Designing a minibinder against ORF45

The target is ORF45, or possibly one domain of it: MEYRTKDGDVVDDICYRQYGRSDYALQVYELNPGLAEYGPRLPAGLIIQLPEISKPETPELPKISLFD

The starting binder is: SKYTEEIVEKAMEKVKKWFPDLEKHRKELVKIFLRALLEAEKEGLSFAELFQLALDNINKYMRKVEPGLSPSEGGHATFAYFILKEVIRIANQ

Co-folded model of the target and the binder:
């Protein structure tokens, strides 16, 4: 689906508003080549594609702790 | 390994102004990223697997030290993406 950005948008917030979770940010960057070149805070007026999430799964991870 | 705390620190410097809540915890976040990168090398993780490993640990850590800050409000996923991309870019120079 299409989304028109607002000034200062962060992909985390876009994902949270669209999917109820922010960890789909990687999929947004992968679906929109060149988006990362705008930096972490997006300008207004970009048209970006948001992925259709039919499976809620991300790649499985090693279940390890990287801190205390 | 080509990954060091110095390289992660350089990536952190590049993005620090956009992520002030995460910047407050730079020292431990640098360690989390370095450990994720080393685990990814050891286990042959894809970038997506590395990203999720780092992000899950950043989210757990930040929930502990900043309990009033949600991942979306802090920009944790975008932060992890930019740090990992920049670290890999620097390490491959």
């Amino acid at each position: 689906m299409e989304y028109r950005t607002k000034d200062g948008d962060v992909v985390d917030d876009i994902c949270y508003r669209q999917y109820g979770r922010s960890d789909y940010a990687l999929q947004v960057y992968e679906l929109n080549p060149g988006l990362a070149e705008y930096g972490p805070r997006l300008p207004a007026g970009l048209i970006i594609q948001l992925p259709e999430i039919s499976k809620p799964e991300t790649p499985e991870l090693p279940k390890i702790s990287l801190f205390d | 390994s080509k990954y060091t705390e110095e390289i992660v620190e350089k990536a952190m410097e590049k993005v620090k102004k956009w992520f002030p809540d995460l910047e407050k915890h730079r020292k431990e976040l640098v360690k989390i990223f370095l450990r994720a990168l080393l685990e990814a090398e050891k286990e042959g993780l894809s970038f997506a697997e590395l990203f999720q490993l780092a992000l899950d640990n950043i989210n757990k850590y930040m929930r502990k030290v900043e309990p009033g800050l949600s991942p979306s409000e802090g920009g944790h996923a975008t932060f992890a993406y930019f740090i990992l991309k920049e670290v890999i870019r620097i390490a491959n120079q």

All structures here are computed, and every verdict on binding comes from a prediction of interface quality rather than a measurement.

Q: The first mutant combines E73Q and H76E. The binder's loop residue E73 grazes target D13, and H76, in helix 4, hydrogen-bonds through its backbone to target D12. How does it compare with the starting design, our first reference?

A: The pair is predicted to be neutral, so the reference stays. Q73 has no lasting contact. E76 keeps the backbone bond, which needs no particular side chain, though it puts a negative charge near D12.

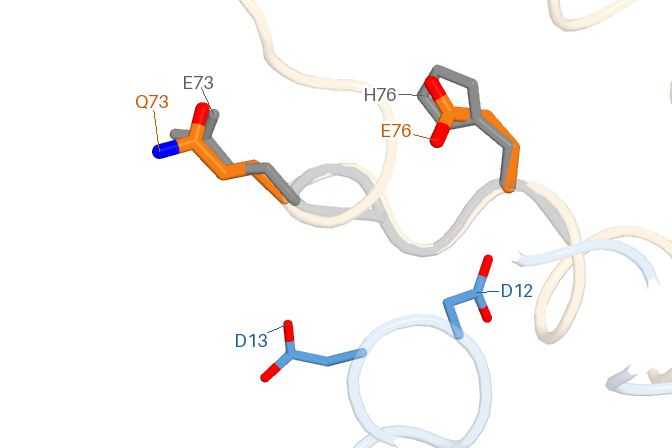
H76E and E73Q beside target D12 and D13, with old side chains in gray, new ones in orange and target residues in blue. In every panel, a dashed line is a polar contact in that particular model; the text follows the consensus of the predictions, so the two can differ.

Q: Y61, in the binder's helix 3, rests against F67 in the target's C-terminal tail. What does Y61F do?

A: The prediction hardly moves, and Y61 stays. Phenylalanine still meets F67, suggesting that the tyrosine hydroxyl adds little.

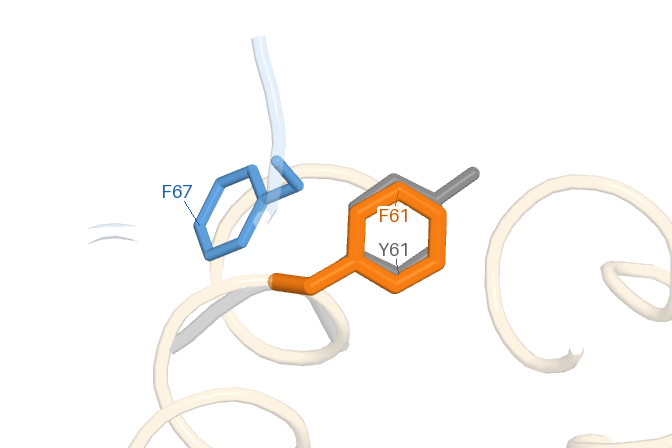
Y61F next to target F67.

Q: The binder's S72 lies in the loop before helix 4, against target Y16. What follows from S72P?

A: This mutant comes out ahead in the prediction and becomes the reference. P72 touches target D13 as well as Y16, and binder P71 joins in on Y16, although some contacts elsewhere go, including binder W18's with target R41. Proline probably stiffens the loop while offering a nonpolar ring to the tyrosine.

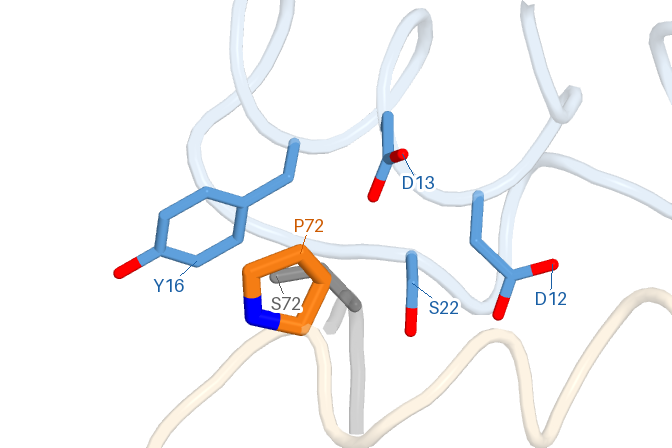
S72P with target D12, D13, Y16 and S22.

Q: In binder helix 2, R35 lies against target L66 and hydrogen-bonds to its backbone. In helix 3, F51 covers target L26. How do R35V and F51I fare together?

A: They are predicted to bind far worse and are discarded. Both smaller residues keep their nonpolar partners, but the bond from position 35 is gone, as is one from binder Q52 to target D23. Thinner coverage of L26 may matter, though either substitution could be responsible.

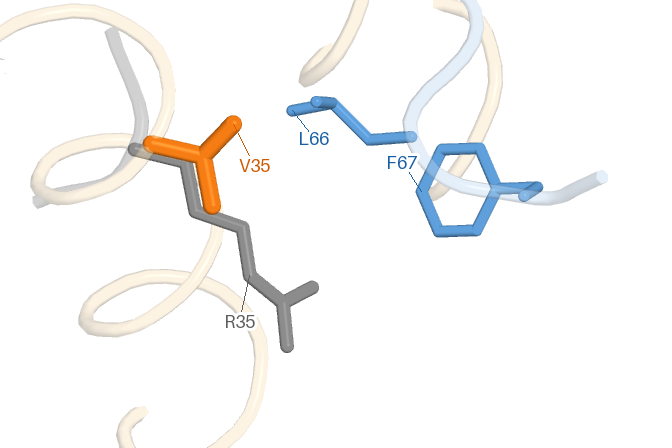
R35V beside target L66 and F67.

Q: The binder's I32, in helix 2, nestles against target L66 and F67. What is expected of I32K?

A: The modelled interface deteriorates, so I32 is kept. K32 finds no stable partner, and binder R35 and E39 also let go of the tail. A charged side chain probably suits this greasy patch poorly.

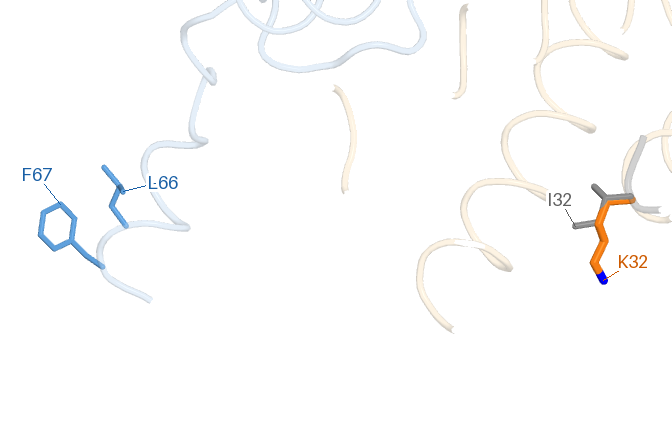
I32K with target L66 and F67.

Q: F51K replaces the binder's ring over target L26 with a lysine, this time as a lone substitution. What happens?

A: By the model, this mutant is much less likely to bind, and it is dropped. K51 still touches L26 and forms a salt bridge with target E30, while binder K85 forms one with target E37. However, binder F47 loses L26. Exposed charge pairs apparently cannot replace aromatic packing here.

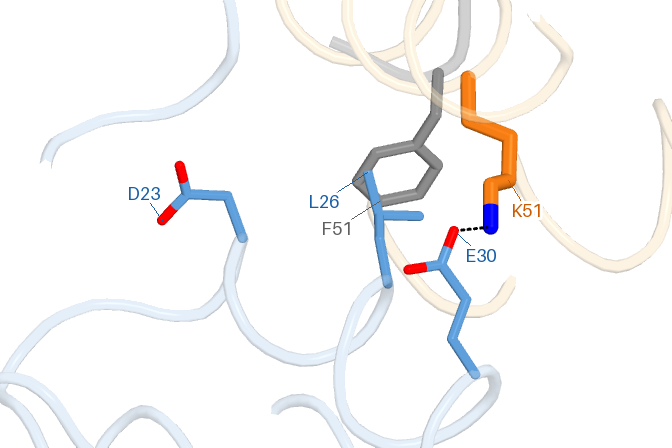
F51K among target D23, L26 and E30.

Q: A77, in binder helix 4, bonds through its backbone to target D12 and sits against target S22. How does A77F do?

A: It is predicted to be strongly deleterious and is not kept. The model cannot place the binder with confidence, so no new contacts can be described. There is probably too little room for a ring where this helix meets the target.

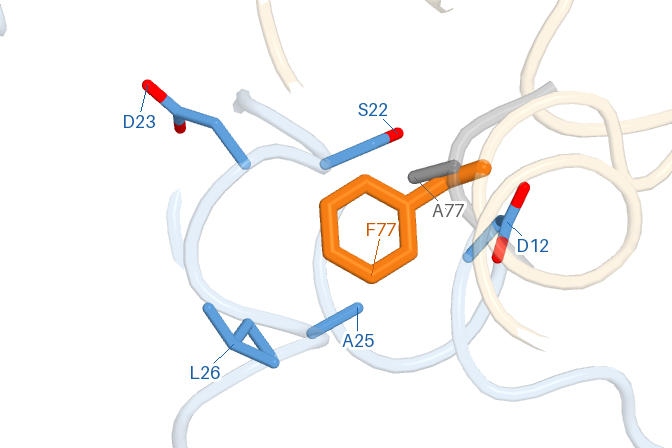
A77F with target D12, S22, D23, A25 and L26.

Q: The binder's K60, in helix 3, leans on target F67. What does K60F change?

A: The predicted outcome is about the same, leaving the reference in place. F60 also touches F67, while a few contacts elsewhere disappear. The lysine's hydrocarbon stem may already supply what this spot needs.

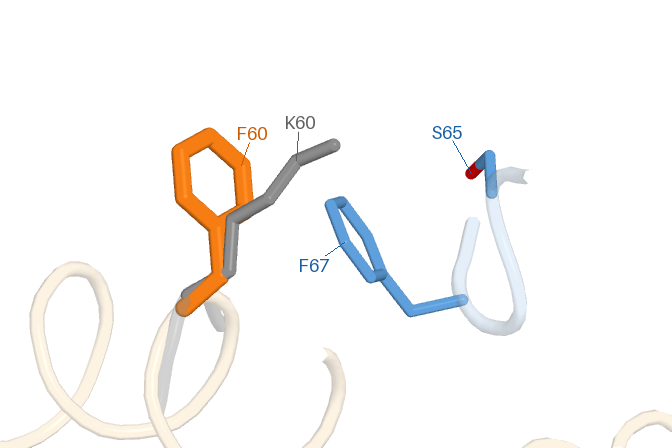
K60F near target S65 and F67.

Q: This mutant pairs F51E with T78I. Binder F51 covers target L26, while T78, in helix 4, touches target Y29 and P40 and bonds to target D12 through both backbone and side chain. What is the result?

A: It falls far behind in the prediction and is set aside, with no reliable docked arrangement. Glutamate would bring charge to a nonpolar contact, and isoleucine lacks the hydroxyl that bonds to D12. Either could be costly, and their effects cannot be separated.

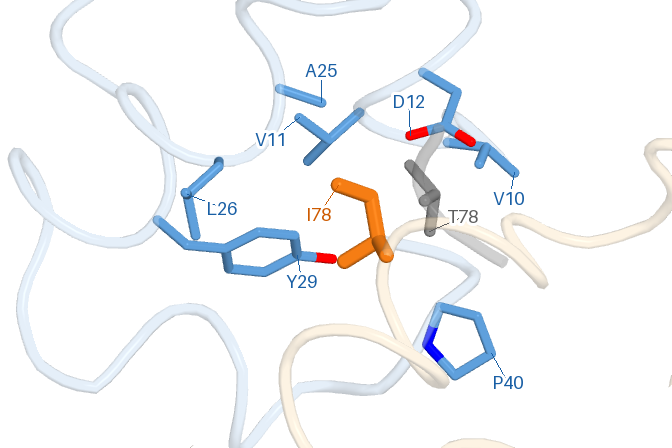
T78I with target V10, V11, D12, A25, L26, Y29 and P40.

Q: F51L and L53I both alter binder helix 3, where F51 meets target L26 and L53 meets target L66. How does this pair fare?

A: The modelled interface deteriorates sharply, and neither substitution is retained. Both new residues keep those partners, but bonds to target D23 and D68 are lost. Nonpolar character alone may be insufficient at position 51, although L53I could share the blame.

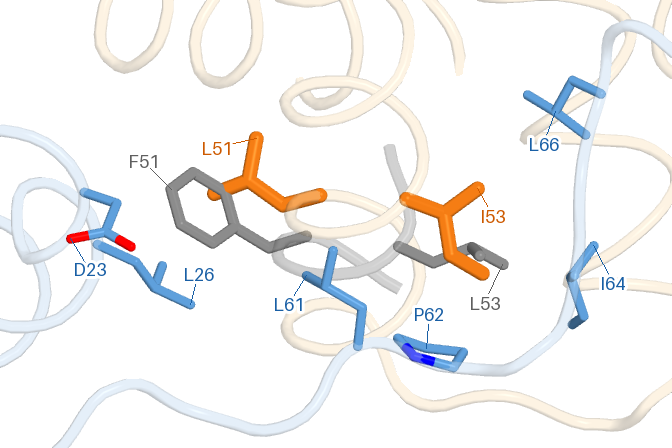
L53I and F51L with target D23, L26, L61, P62, I64 and L66.

Q: Back at the binder's Y61, which lies against target F67, what comes of Y61L?

A: The mutant is predicted to bind worse, so tyrosine remains. L61 still touches F67, but binder K64 loses its bond to the backbone of target D68. A shorter, branched side chain may support the tail less well, though the contacts do not settle this.

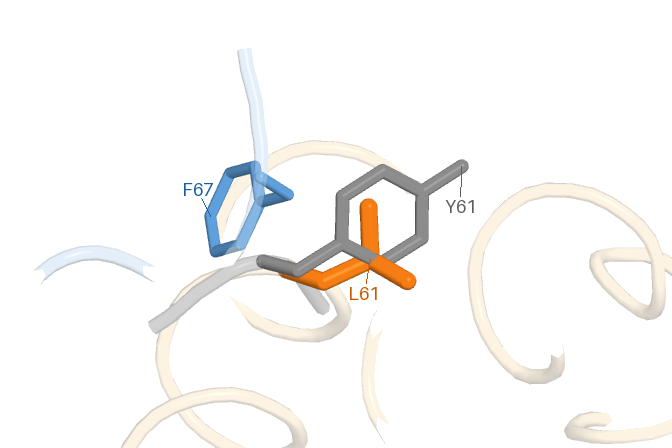
Y61L beside target F67.

Q: E39, in binder helix 2, lies along target I64. What is the effect of E39D?

A: It is predicted to be deleterious and is left behind. D39 touches target F67 instead, while binder I32 loses both L66 and F67 of the target. The charge is unchanged, so the shorter reach may be what lets the tail shift.

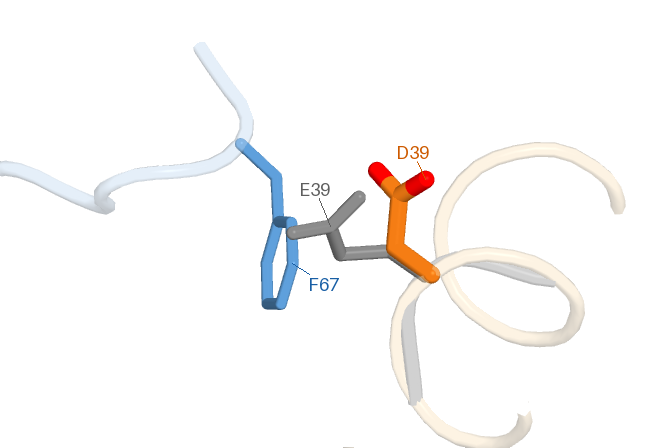
E39D with target F67, the old binder overlaid on the new pose.

Q: In binder helix 3, L55 contacts target D23 and Y61 contacts target F67. What do L55F and Y61R do together?

A: They come out level in the prediction, and the reference is unchanged. Each keeps its partner, and binder D56 now sits near the like-charged D23. Arginine's long stem and flat tip may stand in for a ring, unless the substitutions offset each other.

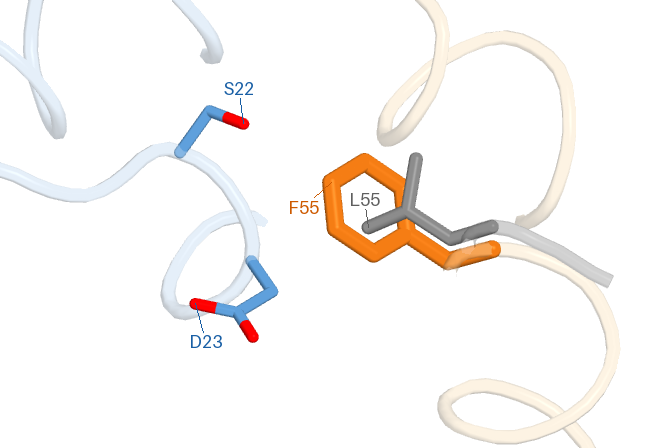
L55F near target S22 and D23.

Q: The binder's A77 touches target S22 and makes a backbone bond to target D12. What about A77P?

A: Predicted binding is far worse, so alanine stays. P77 presses against target D12, S22, D23 and A25, but the bond to D12 is gone, as fits a residue with no backbone NH. Together with A77F, this suggests a need for a small residue that can donate that bond.

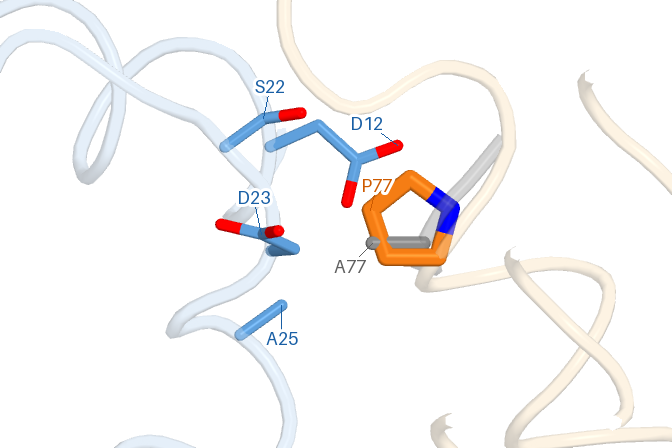
A77P among target D12, S22, D23 and A25.

Q: Binder R35 touches target L66 and bonds to its backbone, while E49, in helix 3, touches target L61. How does R35Y with E49Q compare?

A: The model rates it about equal, and it is not adopted. Y35 only brushes L66, Q49 only brushes target E60 and L61, and other tail contacts fade. The R35 bond thus seems dispensable, and lost tail contacts do not always carry a predicted cost.

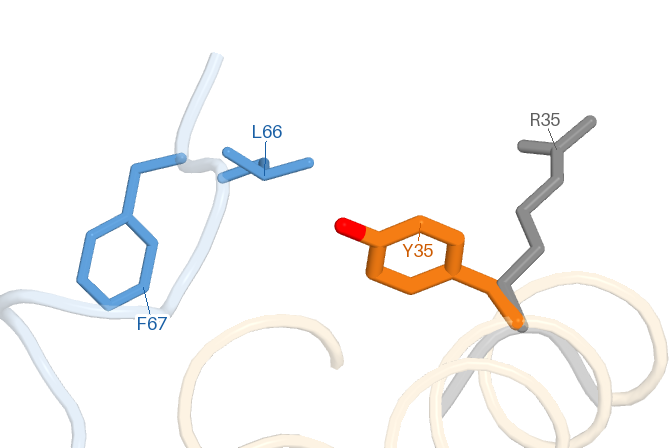
R35Y beside target L66 and F67.

Q: The binder's F51 sits over L26, on a target helix. What does F51W bring?

A: The modelled interface improves, making this the reference. W51 keeps L26 and extends to target D23, though binder Q52 loses its bond to D23. Every non-aromatic replacement here, alone or paired, fell far behind in the prediction, so a broad aromatic surface is probably what suits the site.

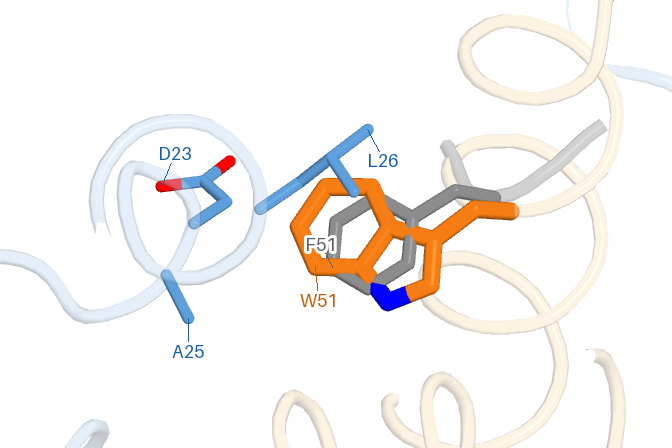
F51W with target D23, A25 and L26.

Q: Binder Q52, in helix 3, now only grazes target D23. What does Q52M do?

A: It is predicted to be neutral, so the reference keeps glutamine. M52 settles against target P59 and L61, but this nonpolar contact with the tail seems to add little.

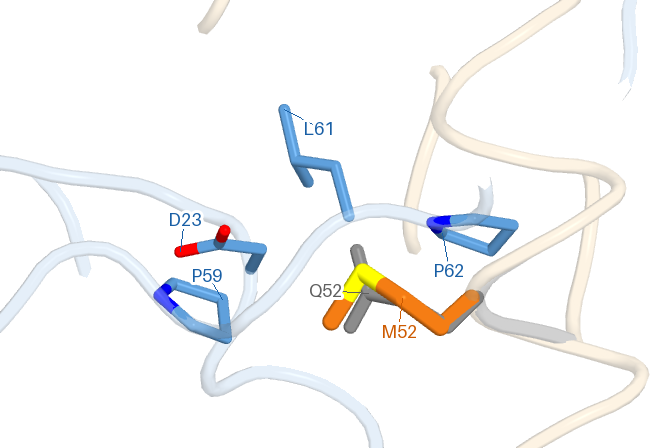
Q52M with target D23, P59, L61 and P62.

Q: This mutant combines Q52M with G75M. Binder Q52 makes slight contact with target D23, as does loop residue G75 with target V10 and D12. What is the outcome?

A: By the model it is more likely to bind, and both substitutions enter the reference. M52 lies against D23, M75 lies against V10, and binder T78 gains a hydrogen bond to target Y29. Since Q52M alone was neutral, the gain probably comes from M75 covering the nonpolar valine, perhaps with help from M52.

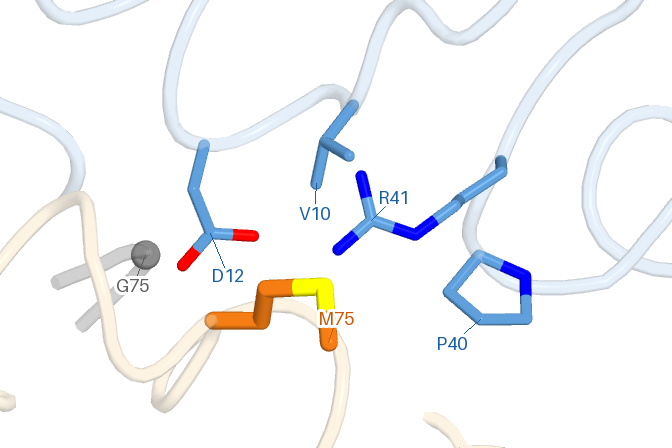
G75M with target V10, D12, P40 and R41.

Q: F82, in binder helix 4, fits against target Y29, A36, G39 and P40. How does F82W fare?

A: It comes out far behind in the prediction, and F82 is kept. W82 holds A36, G39 and P40, but both it and binder T78 lose their packing against Y29. The larger ring probably overfills a snug site.

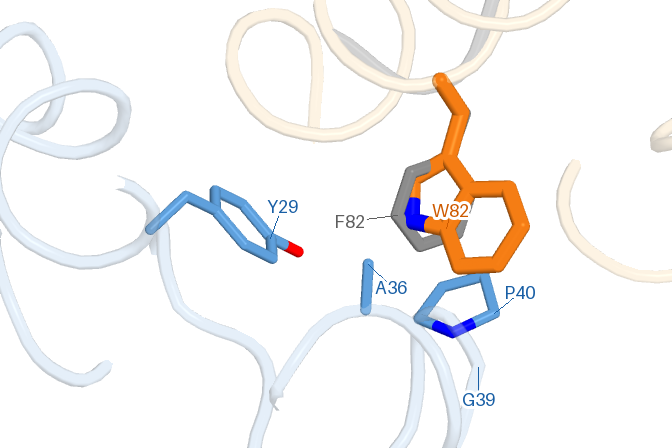
F82W with target Y29, A36, G39 and P40, the old binder overlaid on the new pose.

The best design overall carries S72P, F51W, Q52M and G75M. It is predicted to bind far better than the start, with a confidently modelled interface: SKYTEEIVEKAMEKVKKWFPDLEKHRKELVKIFLRALLEAEKEGLSFAELWMLALDNINKYMRKVEPGLSPPEGMHATFAYFILKEVIRIANQ

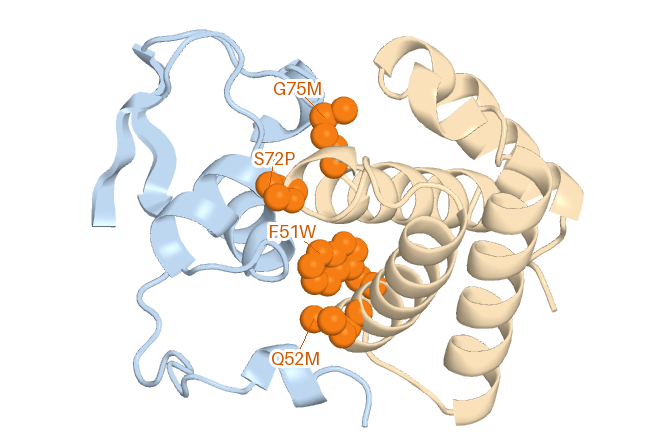
The final complex, with the target in pale blue, the binder in pale orange and side chains that differ from the start as orange spheres.

The predictions favor a binder that presents the backbone of positions 76 to 78 to target D12, with a small alanine at 77 and a threonine at 78 whose hydroxyl can bond to D12 and Y29. Nonpolar packing surrounds this anchor. Binder F47, W51 and Y81 cover target L26, with tryptophan the best residue tried at 51. F82 fits the site formed by target Y29, A36, G39 and P40, and binder W18 and F19 also meet P40. In the binder's loop, proline at 72 suits target Y16 and methionine at 75 suits target V10.

Contacts with the target's tail are more variable, and the model accepts some changes at binder positions 35, 60 and 61. It disfavors lysine at 32, aspartate at 39 and leucine at 61. The largest predicted losses argue against giving up the aromatic ring at 51, placing bulk or proline at 77, or enlarging F82 to tryptophan.